# Designing a minibinder against RsfS

The target was RsfS, a bacterial ribosomal silencing factor, here from an unclassified gammaproteobacterium. Its site combined a surface of strands with neighbouring loops and a helical stretch, presenting both hydrophobic and charged side chains. All structures and binding effects described here were computed, not measured.

Target sequence: MNKKLNNLIKKNLEEVKAIDTKILDLSKIDAFTEQLIVTTGTSKPHISAISKKITEELKKNKIKVYGFEGRGSKDWVLIDLGEVVLNIMSSSARELYDLESLWDPNL

Starting binder sequence: SREEVLKKLEEIFEKGALEEFEDYLKEVIGEDMFFSIKPFVKRAFKEGDMKKLLKTVERVLKFLER

The 66-residue binder met the site mainly through helices 3 and 4. Each candidate was made from the running best and compared with it. Below, target residues are marked as such; all others belong to the binder.

## 1. S36→A and F63→V

S36 in helix 3 lay against target W76, and F63 in helix 4 against target D98, S101 and L102. The predicted consequence of mutating both was weakened binding, and the pair was discarded. A36 still touched the tryptophan, while V63 reached target L102 and L107 but lost D98 and S101. The smaller valine may have covered this patch less well.

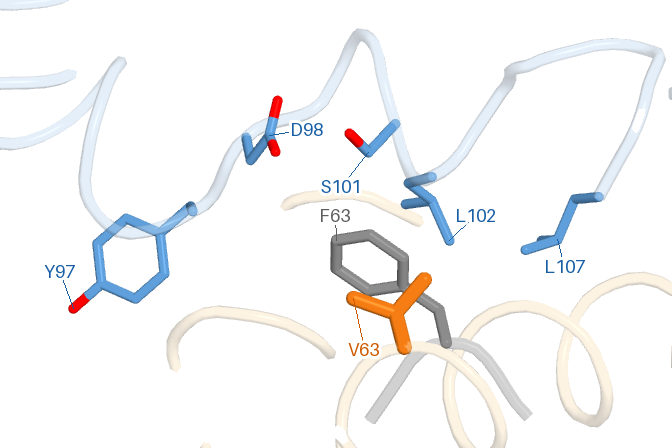
F63→V beside target D98, S101, L102 and L107, with the old side chain gray, the new one orange and the target's residues blue. Dashes in these pictures mark polar contacts in a single prediction; a bond that most other predictions lack is treated as absent in the text.

## 2. R43→M

R43 in helix 3 formed a salt bridge with target D80 and hydrogen bonds to the backbone of target F32 and G82. In the R43→M variant, the modelled hold on the target was about the same, so arginine stayed. Methionine kept only the packing against target F32, suggesting that the polar bonds contributed little net benefit.

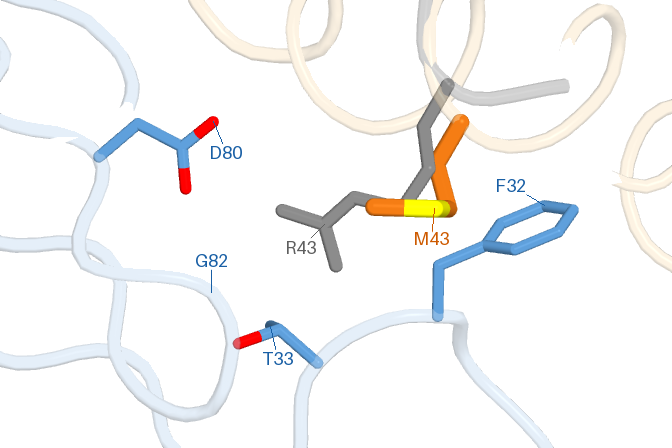
R43→M near target F32, D80 and G82.

## 3. D32→E and F40→Y

In helix 3, D32 formed a salt bridge with target R71 and a hydrogen bond with target Y97, while F40 nestled among target F32, T33, V85 and W103. With both mutations, affinity was expected to decrease, and neither was kept. E32 lost both polar bonds; Y40 retained the same neighbours. The longer acid or a partly buried hydroxyl could have been responsible.

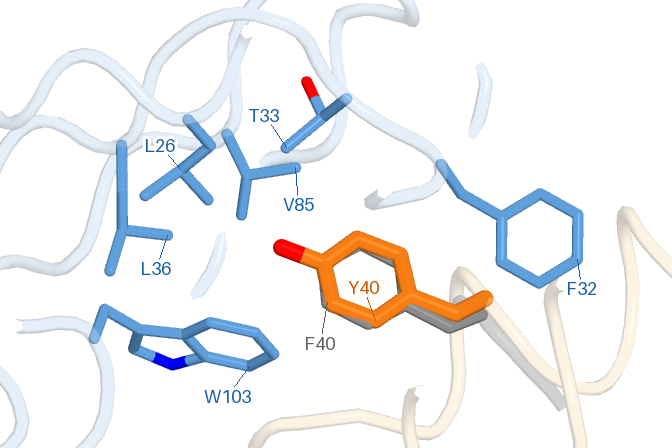
F40→Y among target F32, T33, V85 and W103.

## 4. R59→I

From helix 4, R59 lay along target I29, W103 and L107 and hydrogen-bonded to the backbone of target L102 and D104. The computed consequence of R59→I was weakened binding, so arginine was retained. Isoleucine touched only the tryptophan. Short and nonpolar, it probably could replace neither arginine's reach nor its hydrogen bonds.

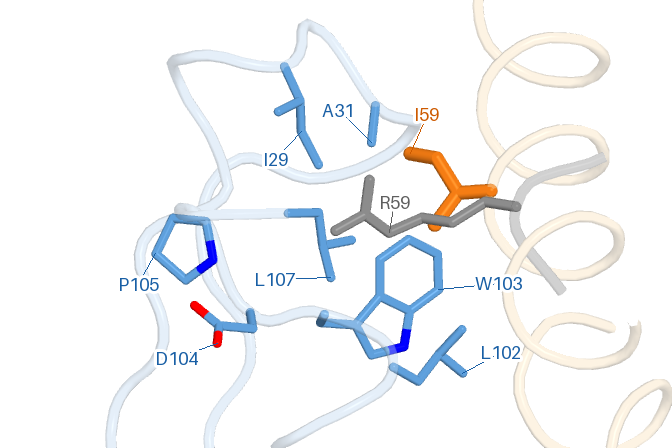
R59→I near target I29, L102, W103, D104 and L107.

## 5. L53→V

L53 in helix 4 rested on target F32. In the L53→V variant, the binder's predicted hold was essentially unchanged, and the starting design remained the running best. Valine reached the same ring, so leucine's extra carbon appeared dispensable.

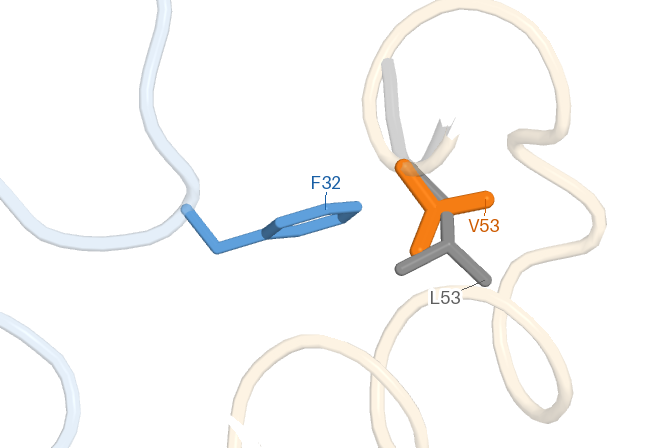
L53→V beside target F32.

## 6. F40→D and A44→G

In helix 3, F40 occupied the patch formed by target F32, T33, V85 and W103, and A44 touched target F32. With these mutations, affinity was expected to increase, and the candidate became the running best.

D40 hydrogen-bonded to both the side chain and backbone of target T33, while G44 only grazed target F32. P39 gained contact with target V85 and E47 with target F32, although R43 lost its bridge to target D80. Satisfying the threonine's polar groups may have outweighed the lost aromatic packing, but the mutations were not tested separately.

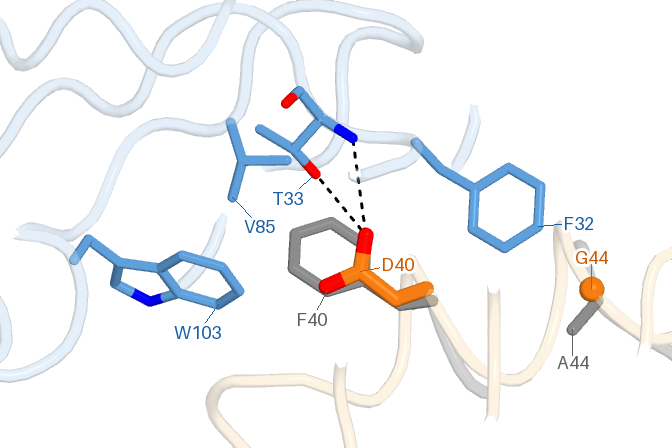
F40→D and A44→G near target F32, T33, V85 and W103.

## 7. E47→I and D49→W

E47 in helix 3 and D49 in the following loop both bordered target F32. The predicted consequence of replacing them was greatly weakened binding, and the candidate was dropped. No reliable bound arrangement emerged, leaving no contacts to explain the loss. Bulky hydrophobic groups may have crowded the ring or disturbed the binder's turn.

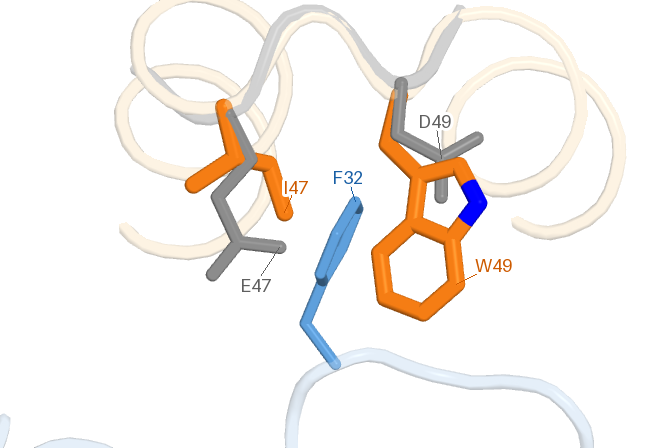
E47→I and D49→W near target F32, with the variant laid onto the earlier design's pose.

## 8. E47→Q

This candidate altered only E47, still adjacent to target F32. In the E47→Q variant, the modelled hold was stronger, making it the running best. Glutamine kept the ring contact, D40 gained one there, and R43 recovered its bridge to target D80 and its packing on target G82. Removing a negative charge while preserving shape plausibly suited a region flanked by target D30 and D80.

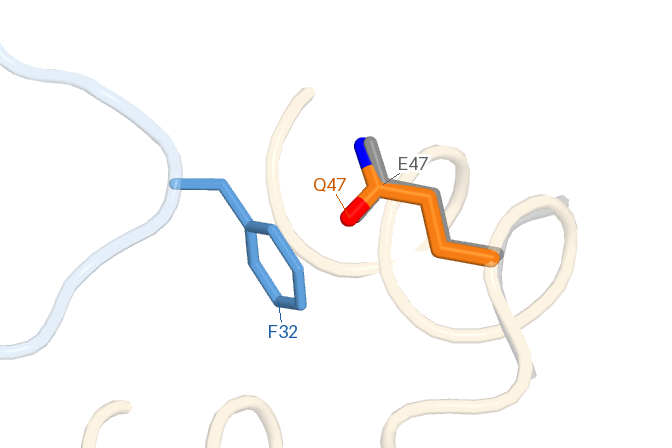
E47→Q beside target F32.

## 9. F35→K and S36→A

F35 in helix 3 spread across target E69, G70, R71, W76 and L78, with S36 also touching W76. With both replaced, affinity was expected to stay put, and the running best stood. K35 kept target E69, W76 and L78 and hydrogen-bonded to the tryptophan's backbone; A36 kept its contact. E31 and D32 lost their bridges to target R71. Lysine's long chain and new bond may have compensated.

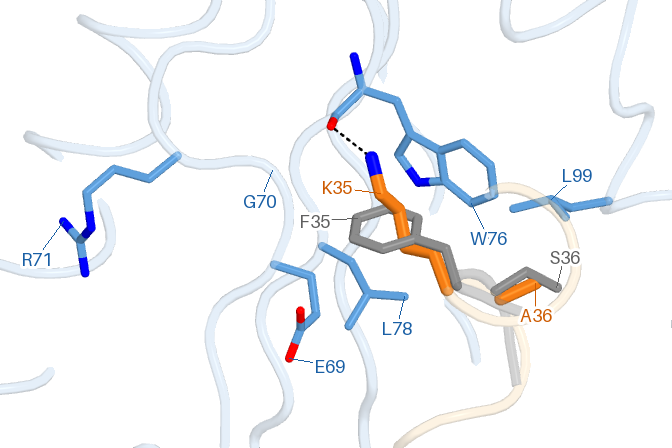
F35→K and S36→A near target E69, R71, W76 and L78.

## 10. D40→Y

D40 touched target F32 and hydrogen-bonded to target T33. The computed consequence of D40→Y was weakened binding, so aspartate stayed. Tyrosine restored packing on target V85 and W103 but gave up the bonds to the threonine. Together with candidates 3 and 6, this suggested that well-placed hydrogen bonds mattered more here than aromatic bulk.

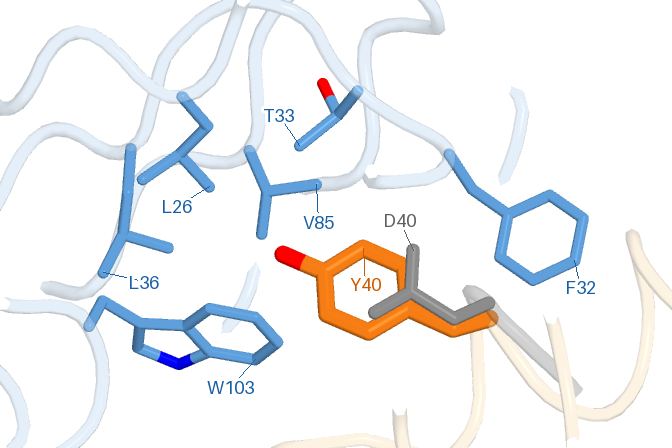
D40→Y among target F32, T33, V85 and W103.

## 11. F35→L and R43→Y

F35 covered the target's strands from E69 to L78, and R43 paired with target D80. In the double variant, the predicted hold was weaker, and both mutations were set aside. L35 touched only target E69. Y43 packed on target F32 and hydrogen-bonded to target D80, while D40 lost its backbone bond to target T33. Reduced strand coverage or a disturbed threonine contact could each explain the decline.

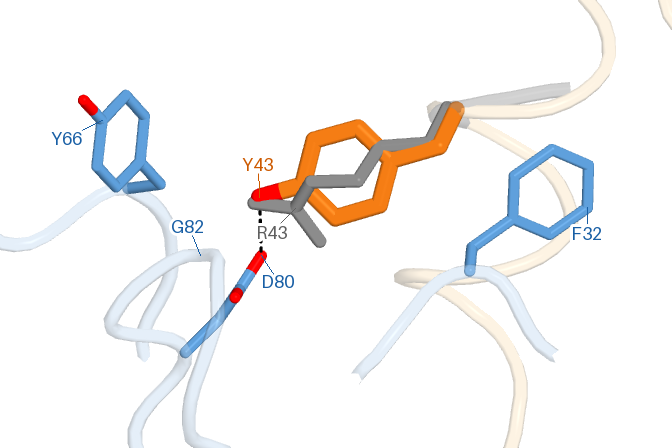
R43→Y near target F32, D80 and G82.

## 12. S36→A

S36, lying against target W76, was now mutated alone. Affinity was expected to remain about level, and serine was kept. Alanine made the same contact, so the hydroxyl seemed unnecessary. This pointed toward F63→V as the liability in candidate 1, although that binder differed elsewhere.

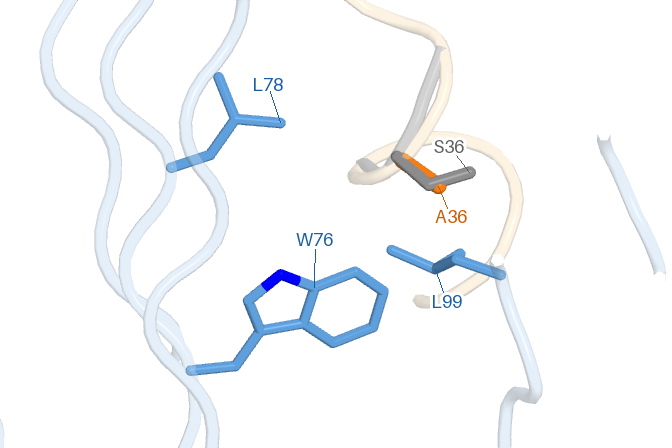
S36→A near target W76, L78 and L99.

## 13. D32→P

D32 made polar bonds to target R71 and Y97. The modelled consequence of D32→P was preserved binding, leaving the running best in place. Proline instead packed on target W76 and Y97, and M33 also reached the tyrosine. Nonpolar contact apparently offset the missing bonds, which made their loss alone an unlikely explanation for candidate 3.

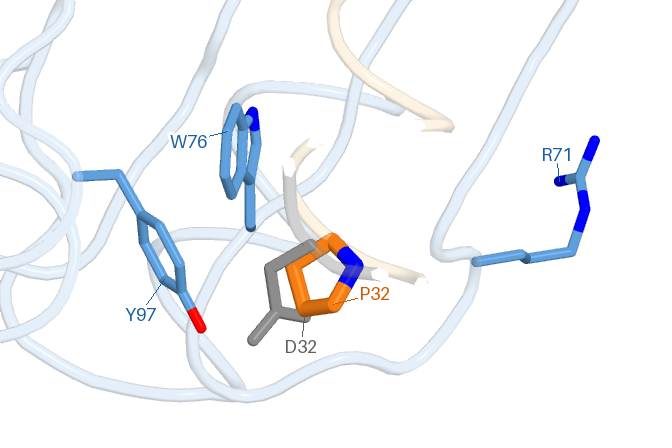
D32→P near target R71, W76 and Y97.

## 14. E31→K and D49→E

E31 in helix 3 formed a salt bridge with target R71, and loop residue D49 touched target F32. In this variant, the computed hold was weaker, and the pair was rejected. E49 kept its contact, but K31 found no stable partner, and D32's bridge to target R71 vanished too. Because those bridges had proved dispensable in candidate 9, charge repulsion or the longer loop residue seemed likelier causes.

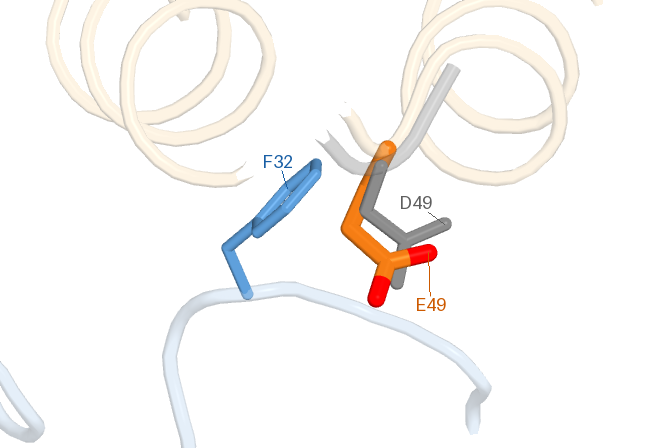
D49→E beside target F32.

## 15. K38→R and V60→P

K38 in helix 3 packed and paired with target E69, while V60 in helix 4 touched target L102. With both mutations, affinity was expected to fall, and neither was carried forward. R38 kept the bridge without the packing, P60 kept its contact, and D40 lost its backbone bond to target T33. Proline, lacking an amide hydrogen, may have distorted helix 4, though its effect was not isolated.

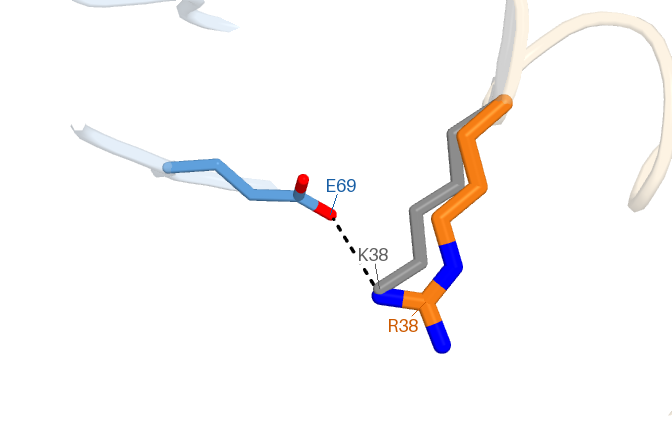
K38→R beside target E69.

## 16. K46→E

K46 in helix 3 had no lasting contact with the target. The predicted consequence of K46→E was preserved binding, and lysine remained. Glutamate likewise found no partner, probably because this position lay outside the interface.

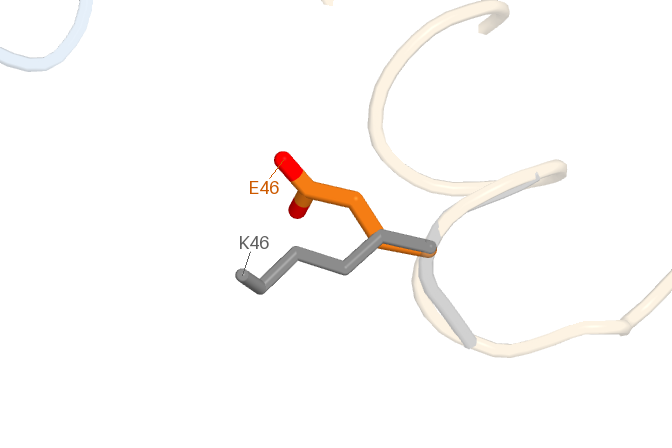
K46→E, with no target residue close enough to be drawn.

## The resulting design

The overall best was candidate 8, carrying F40→D, A44→G and E47→Q. It was predicted to bind more strongly than the starting design, with a confidently modelled interface.

Final binder sequence: SREEVLKKLEEIFEKGALEEFEDYLKEVIGEDMFFSIKPDVKRGFKQGDMKKLLKTVERVLKFLER

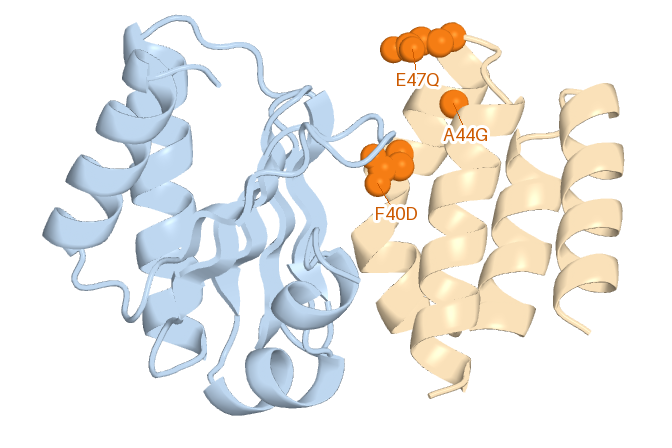
The final complex, with the target pale blue, the binder pale orange and the side chains that differ from the start as orange spheres.

## What this target wants from a binder

On helix 3, the predictions favored aspartate at 40 for hydrogen bonding to target T33, accompanied by glycine at 44, and neutral glutamine at 47 beside target F32. Position 35 appeared to need a side chain reaching target W76 and L78, as phenylalanine and lysine did. On helix 4, they favored arginine at 59, combining long packing contacts with backbone hydrogen bonds, and probably a large ring at 63 against target S101 and L102. Positions 32, 36, 43, 46 and 53 each tolerated at least one substitution.

The clearest choices to avoid were tyrosine at 40, isoleucine at 59, and isoleucine at 47 combined with tryptophan at 49. Lysine at 31, leucine at 35 and proline at 60 were also suspect, although each was tested only alongside another mutation.